The target is an OmpA family protein from Vibrio: MKKYLLSMMFIAMPAIGALEKSGTTQVDSVLSYSVFGSGDLTFNIKDRLGKCEGGFWFNKNDPGYEANISTLLSAFHANAKVNVQGHSEQRWAGSHSNYCHLYLIRLVK

The starting design is a minibinder of 73 residues: QLHLSSEAEAQEVAADLAGRYERLYEDPNPSREDLRSLERESSAALRGLSPDISDNVRNVLKSILRFARERLQ

Modelled complex:
Amino acid sequence: MKKYLLSMMFIAMPAIGALEKSGTTQVDSVLSYSVFGSGDLTFNIKDRLGKCEGGFWFNKNDPGYEANISTLLSAFHANAKVNVQGHSEQRWAGSHSNYCHLYLIRLVK
Amino acid sequence: QLHLSSEAEAQEVAADLAGRYERLYEDPNPSREDLRSLERESSAALRGLSPDISDNVRNVLKSILRFARERLQ
């Protein structure tokens, strides 16, 4: 009985392990495309993640597009500390380098 | 006949074409032969995409194709 429950839980685990999380770092660079893709935007952090070595990307198809631009630019301008998370399985199609799809950007003090 | 049924495979094709696009976009006098090659290959990649391929790949390829066609006019 217990062995089957453990096996079922192990088999049923979702593939959410593609979410990469930074420690506290800073925004290093921001690139915003006017027309490429769907208004694609990339940015990088100073302490790069191995699975996100190119950085992070998001675009106008993301519901948080406008809010994330505002948060990102505030962080970049102020050289503020941030935590960033992105999906390494959802790579940006505009480069051979791995850009993770932005899940969130958090400003920290 | 190009068939792109894997996201990883489609991503590689899109990334290669995006690099060629960027070089031609920044070139003040791009080769027409290079523009024609870009147009042909991006068009073929778009036609070969499985419906399952992400919008990110599809939209990048569309942008590249639009650029090549506009410059060839």
């Amino acid at each position: 009985m217990k062995k089957y429950l453990l096996s079922m839980m192990f088999i049923a685990m979702p593939a959410i392990g593609a979410l990469e999380k930074s420690g506290t770092t800073q925004v290093d660079s921001v690139l915003s495309y006017s027309v490429f893709g769907s208004g694609d935007l990339t940015f990088n952090i100073k302490d790069r993640l191995g699975k996100c070595e190119g950085g992070f990307w998001f675009n106008k198809n993301d519901p948080g597009y406008e809010a994330n631009i505002s948060t990102l630019l505030s962080a970049f301008h102020a050289n503020a500390k941030v935590n960033v998370q992105g999906h390494s399985e959802q790579r940006w199609a505009g480069s051979h380098s791995n850009y993770c799809h932005l899940y969130l950007i958090r400003l920290v003090k | 006949q190009l068939h792109l049924s894997s996201e990883a495979e489609a991503q590689e094709v899109a990334a290669d074409l995006a690099g060629r696009y960027e070089r031609l976009y920044e070139d003040p006098n791009p080769s027409r032969e290079d523009l024609r090659s870009l147009e042909r290959e991006s068009s073929a990649a778009l036609r070969g995409l499985s419906p399952d391929i992400s919008d990110n790949v599809r939209n990048v390829l569309k942008s590249i194709l639009r650029f090549a066609r506009e410059r060839l006019q």

The site is mostly loops: one stretch around F36, G37 and S38, another from R91 to H96, and nearby W57 on a strand. The binder meets it with helices 1 and 3. Throughout, names like F36 denote target residues, while binder residues go by position. Every structure and every change in binding here is computed, not measured.

What happens with N to Q at position 56 and S to L at 63, both in helix 3? The asparagine rests on W57, W92 and A93; the serine touches F36 and hydrogen-bonds to the G37 backbone.

Result: The modelled interface deteriorates, and no reliable pose emerges. Both positions may need short polar side chains.

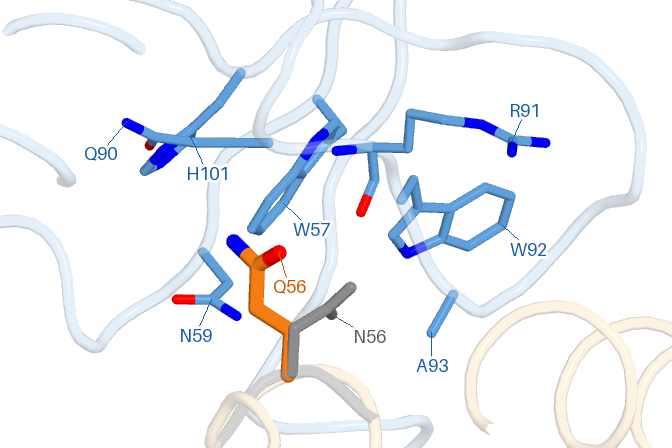
N to Q at position 56, overlaid on the earlier pose near W57, W92 and A93, with the old side chain gray, the new orange and target residues blue. Throughout, dashed lines are the polar contacts of just the one model drawn; the text counts only contacts that most of the models share.

What about A to N at position 15, A to Q at 18, N to E at 56 and S to V at 63? Besides those helix 3 contacts, this involves two helix 1 alanines, lying against S95 and H96, and against G94, respectively.

Result: This variant is expected to be a weaker binder. Its placement is uncertain, and no single swap can be blamed.

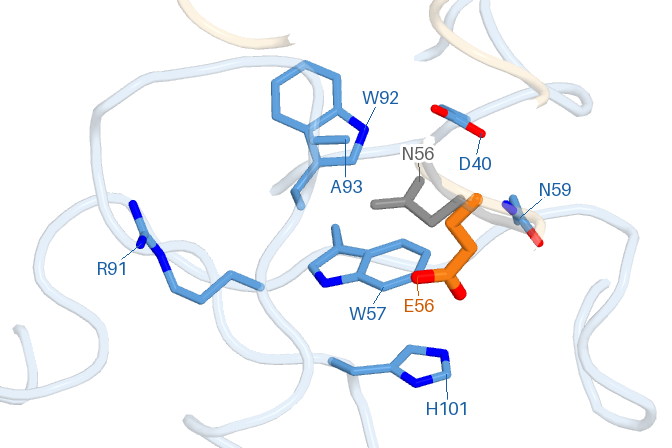
N to E at position 56, overlaid on the earlier pose near D40, W57 and W92.

How do A to N at position 18 and N to Y at 59 fare? The alanine touches G94; the asparagine lies on G37 and hydrogen-bonds to S38.

Result: The pair is expected to reduce affinity, with no dependable pose. Glycines let a helix approach closely, so larger side chains may not fit.

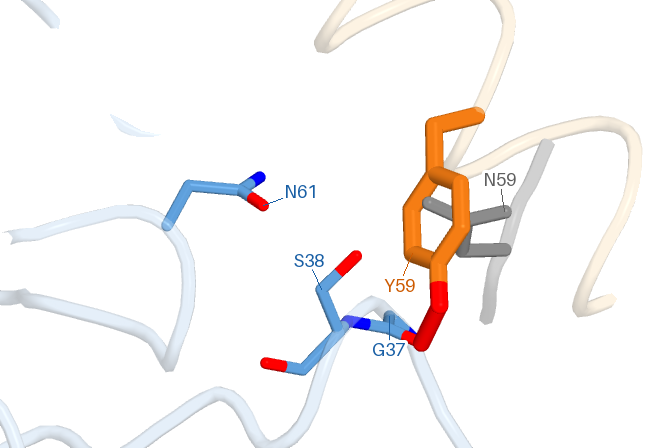
N to Y at position 59, beside G37, S38 and N61.

And A to N at position 15 alone? The alanine touches S95 and H96 and makes a backbone-to-backbone hydrogen bond with A93.

Result: The modelled interface improves greatly, and this becomes the working design. The asparagine bonds to the backbones of W92 and S95, and the glutamate at 22 reaches S95. These bonds plausibly outweigh the A93 contacts lost at 56 and 57.

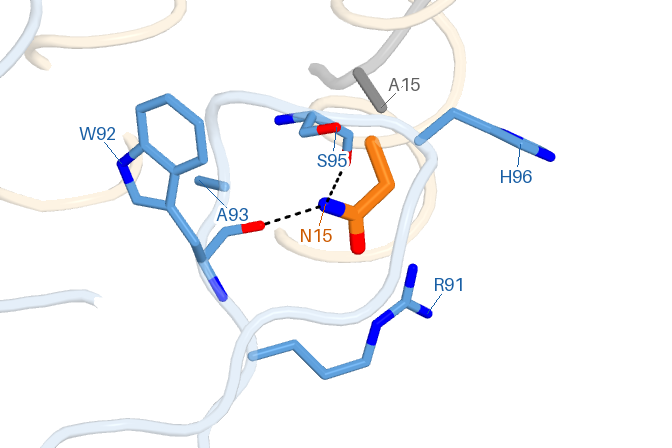
A to N at position 15, beside W92, A93, S95 and H96.

What does V to I at position 60 do? This helix 3 valine nestles against F36, A93 and G94.

Result: The variant is expected to be a much weaker binder. Isoleucine adds contact with W92, but position 15 loses its bond to W92 and position 22 its bond to S95. The extra carbon may shift the loop away from those partners.

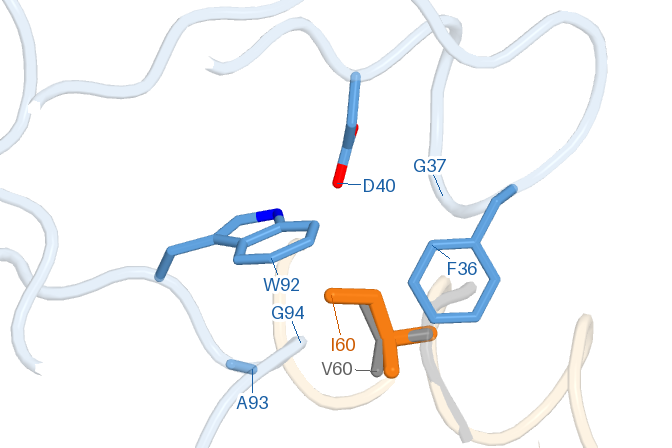
V to I at position 60, beside F36, W92, A93 and G94.

Suppose we try A to Y at position 18 and V to L at 60? The alanine now touches G94 and S95, and the valine also borders G94.

Result: The modelled interface deteriorates sharply, leaving no trustworthy pose. Crowding around G94 is a likely cause.

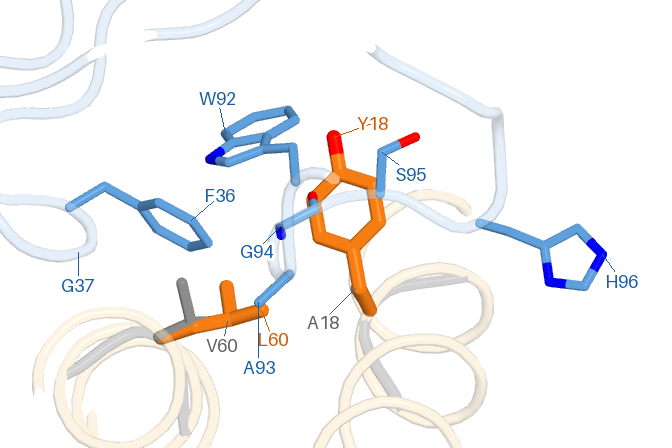
V to L at position 60 and A to Y at 18, overlaid on the earlier pose near F36 and G94.

What follows from A to S at position 18, D to N at 55, V to E at 60 and S to V at 63? The aspartate only grazes S38 and N61; the others line F36, G37 and A93 to S95.

Result: These swaps are expected to reduce affinity greatly, and the pose is unresolved. Burying a charge beside F36 could be costly, though that swap is not isolated.

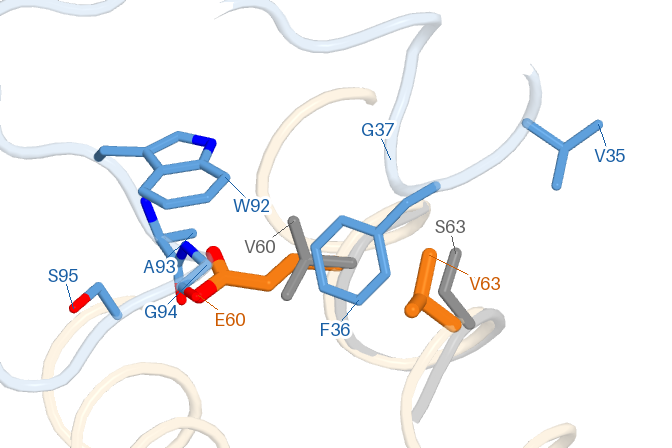
V to E at position 60 and S to V at 63, overlaid on the earlier pose near F36 and G37.

What of Q to Y at position 11, N to L at 15 and 56, and V to L at 57? The glutamine bonds to the R91 backbone, the asparagines bond to W92 and S95 and to N59 and N61 respectively, and the valine brushes A93.

Result: A far weaker binder is expected, with no settled pose. Leucine side chains cannot hydrogen-bond, which may explain part of the loss.

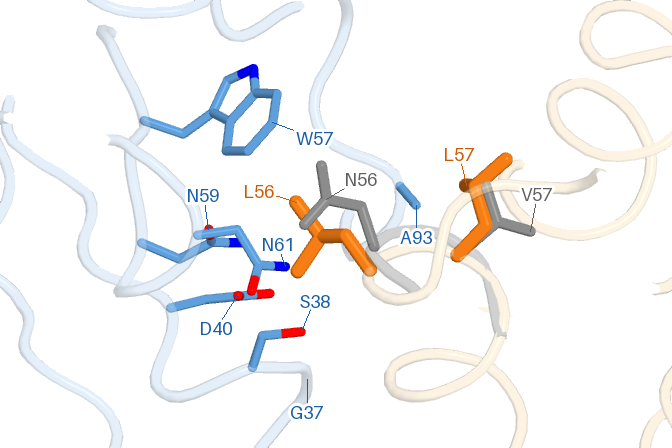
N to L at position 56 and V to L at 57, overlaid on the earlier pose near W57, N59 and A93.

How about N to A at position 15, E to R at 22, N to D at 59 and V to I at 60? The old residues bond to W92 and S95, bond to S95, bond to S38, and touch F36, A93 and G94, respectively.

Result: The modelled interface improves, and all four swaps enter the working design. Position 15 regains its backbone bond with A93, the arginine bonds to the G94 backbone, the aspartate adds N61, and isoleucine reaches W92. The glutamate at 12 also forms a salt bridge with R91. Isoleucine may be tolerated now because the loop no longer relies on the asparagine at 15.

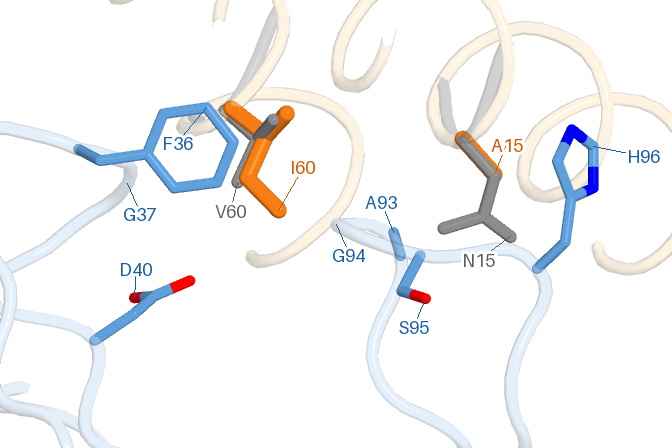
V to I at position 60 and N to A at 15, near F36, A93 and S95, with the earlier binder overlaid on the variant's pose.

What does Q to N at position 11 bring? The glutamine lies against R91, bonding to its backbone and side chain.

Result: The modelled interface holds steady, and the working design stays. The shorter asparagine trades R91 for contact with A93, apparently an even exchange.

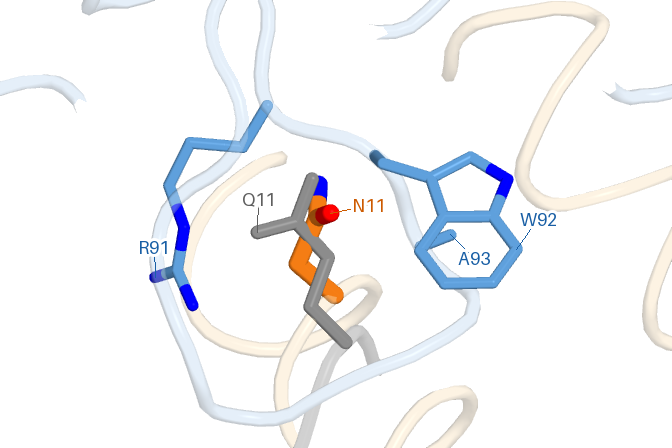
Q to N at position 11, beside R91, W92 and A93.

What if helix 1 takes E to Q at position 12, A to V at 14, D to T at 16 and A to N at 18? The glutamate pairs with R91 and H96, positions 14 and 16 skim A93 and H96, and 18 touches F36 and G94.

Result: This set is expected to reduce affinity severely, and no clear pose remains. Lost charge pairing or crowding at 18 could be responsible.

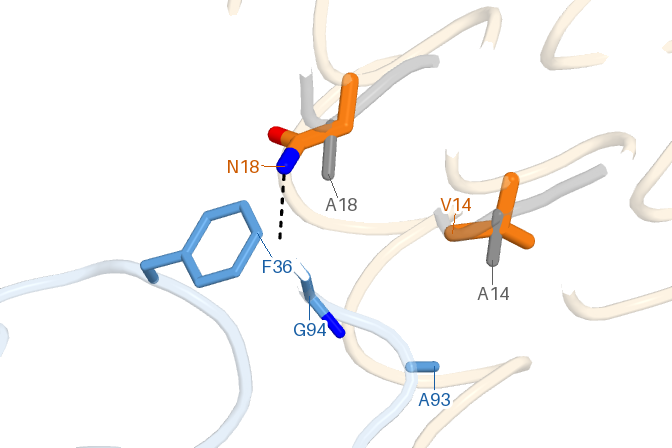
A to N at position 18 and A to V at 14, beside F36, A93 and G94.

How do A to L at position 18, R to W at 22, D to I at 52 and N to V at 56 fare? The alanine meets F36 and G94, the arginine bonds to G94, and the asparagine bonds to D40 and A93. Position 52, in a loop, has no lasting contact.

Result: The modelled interface deteriorates markedly, without a credible pose. The new side chains probably add bulk while giving up hydrogen bonds.

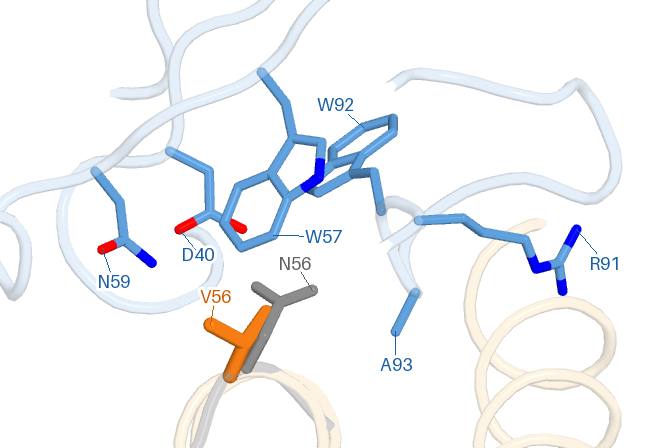
N to V at position 56, overlaid on the earlier pose near D40, W57 and A93.

And A to E at position 18 with S to D at 50? The alanine sits against F36 and G94; the serine, in a loop, has no regular target partner.

Result: The variant is expected to be a much weaker binder, and its pose is uncertain. Position 18 is the likelier cause, since a long charged side chain would be squeezed against an aromatic ring.

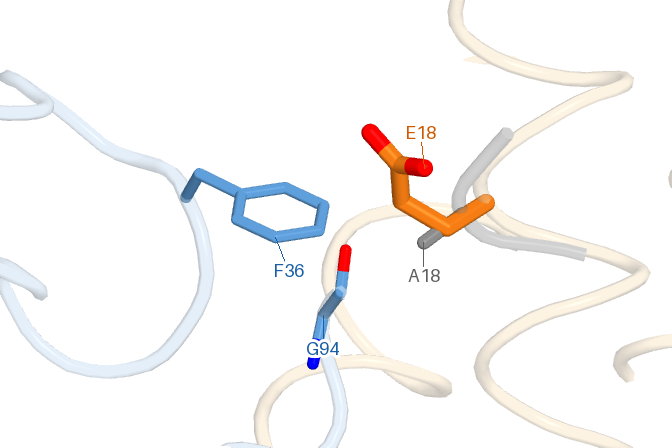
A to E at position 18, beside F36 and G94.

What about S to A at position 37? This helix 2 serine makes no sustained contact with the target.

Result: The swap is expected to leave affinity essentially unchanged and is not kept. Alanine makes no lasting contact either.

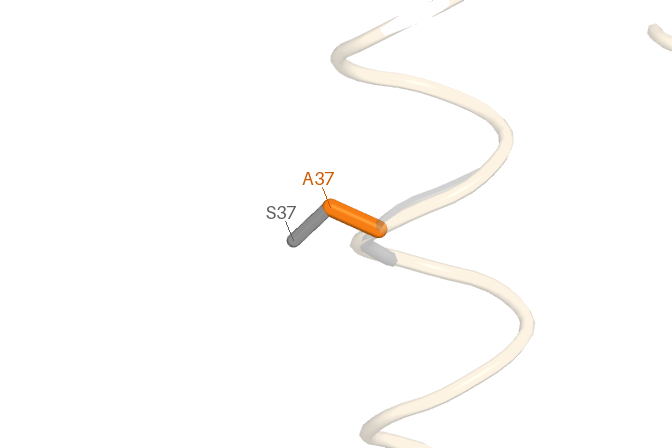
S to A at position 37, with no target residue close enough to draw.

What happens with A to E at position 8? This helix 1 alanine also lacks a steady partner.

Result: The modelled interface is about as good as before, so the working design stands. The new glutamate finds no partner, and position 12 loses its salt bridge to R91, suggesting that bridge is dispensable.

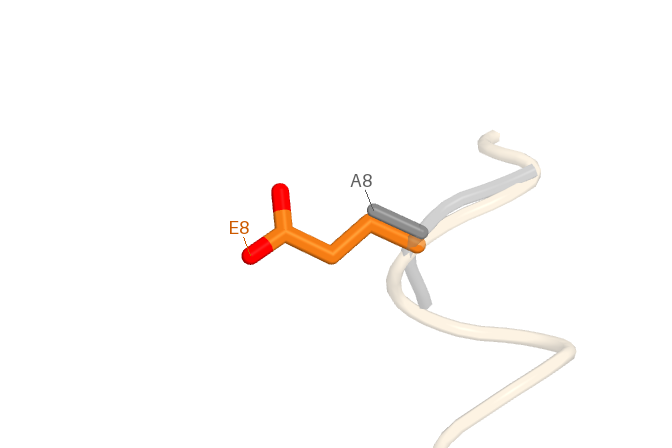
A to E at position 8, with no target residue close enough to draw.

What do E to R at position 12 and I to V at 60 do? The glutamate engages R91 and H96; the isoleucine touches F36, W92 and A93.

Result: Together they are expected to reduce affinity. Arginine only brushes H96, and valine no longer reaches W92. Repulsion from R91, looser packing or both may be at work.

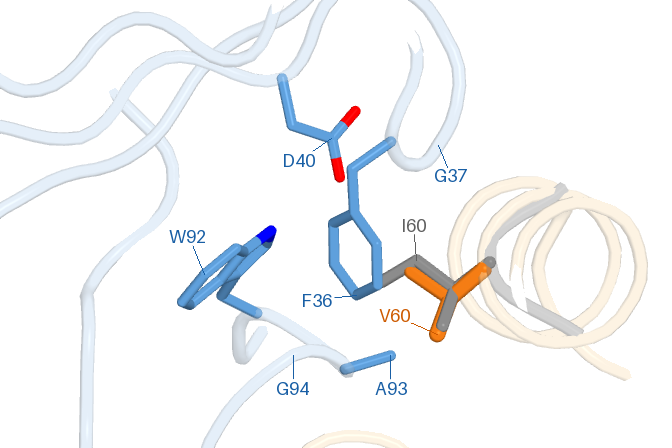
I to V at position 60, beside F36, W92 and A93.

How does A to E at position 8 combine with Q to N at 11? The alanine has no steady partner, while the glutamine holds R91.

Result: The variant is expected to bind about equally well and is set aside. Asparagine again touches A93, and the glutamate stays unengaged.

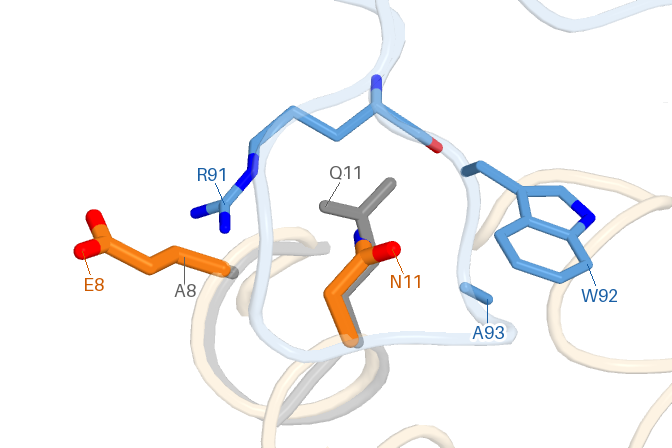
Q to N at position 11 and A to E at 8, with R91, W92 and A93.

And E to Q at position 7 with Q to N at 11? The glutamate, in helix 1, has no lasting contact; the glutamine holds R91.

Result: The pair is expected to enhance affinity and joins the working design. Asparagine now both touches A93 and bonds to the R91 backbone, although position 60 loses W92. Since the swap at 11 was neutral alone, position 7 seems to matter, but the contacts do not show how.

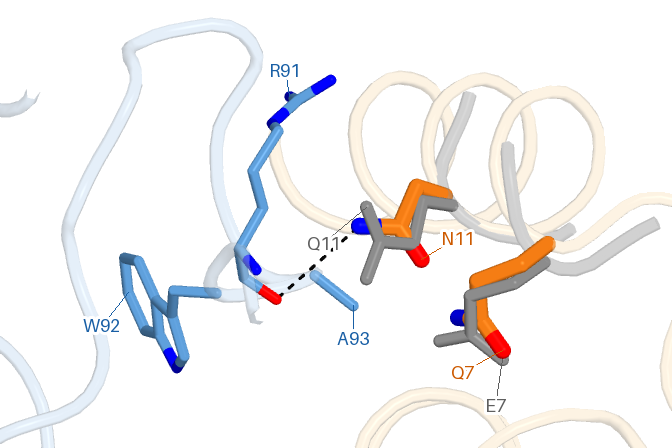
Q to N at position 11 and E to Q at 7, with R91, W92 and A93.

What comes of A to S at position 18, Y to V at 21, R to N at 22 and D to L at 55? The alanine and tyrosine both touch F36, the arginine bonds to G94, and the aspartate grazes N61.

Result: The modelled interface deteriorates. Positions 18, 21 and 64 all lose F36, and 22 loses G94. Uncovering F36 probably costs more than is gained from new contacts of 14 with A93 and 60 with W92.

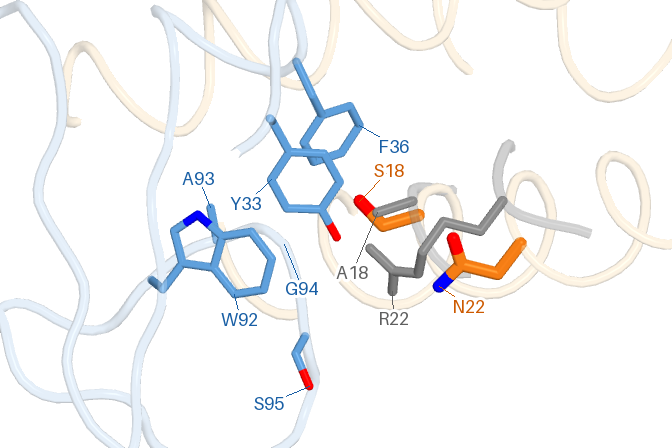
A to S at position 18 and R to N at 22, near F36, G94 and S95.

The best design overall is therefore the working design with glutamine at 7, asparagine at 11, arginine at 22, aspartate at 59 and isoleucine at 60: QLHLSSQAEANEVAADLAGRYRRLYEDPNPSREDLRSLERESSAALRGLSPDISDNVRDILKSILRFARERLQ

Its interface is confidently modelled, and it is expected to be a much stronger binder than the starting design.

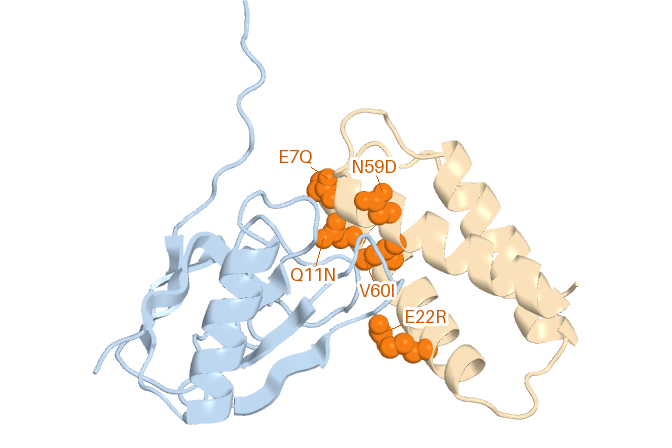
The final complex, with the target pale blue, the binder pale orange and side chains that differ from the start as orange spheres.

The predictions favor a snug, largely nonpolar surround for F36, built from alanine at 18, tyrosine at 21 and isoleucines at 60 and 64. Around it they favor hydrogen bonds, many to exposed loop backbone: asparagine at 11 to R91, the backbone at 15 to A93, arginine at 22 to G94, asparagine at 56 to D40 and A93, and serine at 63 to V35 and G37. Acidic side chains suit position 12, by R91 and H96, and position 59, by S38 and N61.

They argue against replacing the alanine at 18 or the short polar residues at 56 and 63: every variant that does so fares worse, though always with other swaps present. Positions 15 and 60 are best chosen together, since asparagine works with valine and alanine with isoleucine, whereas asparagine with isoleucine is predicted to be much weaker.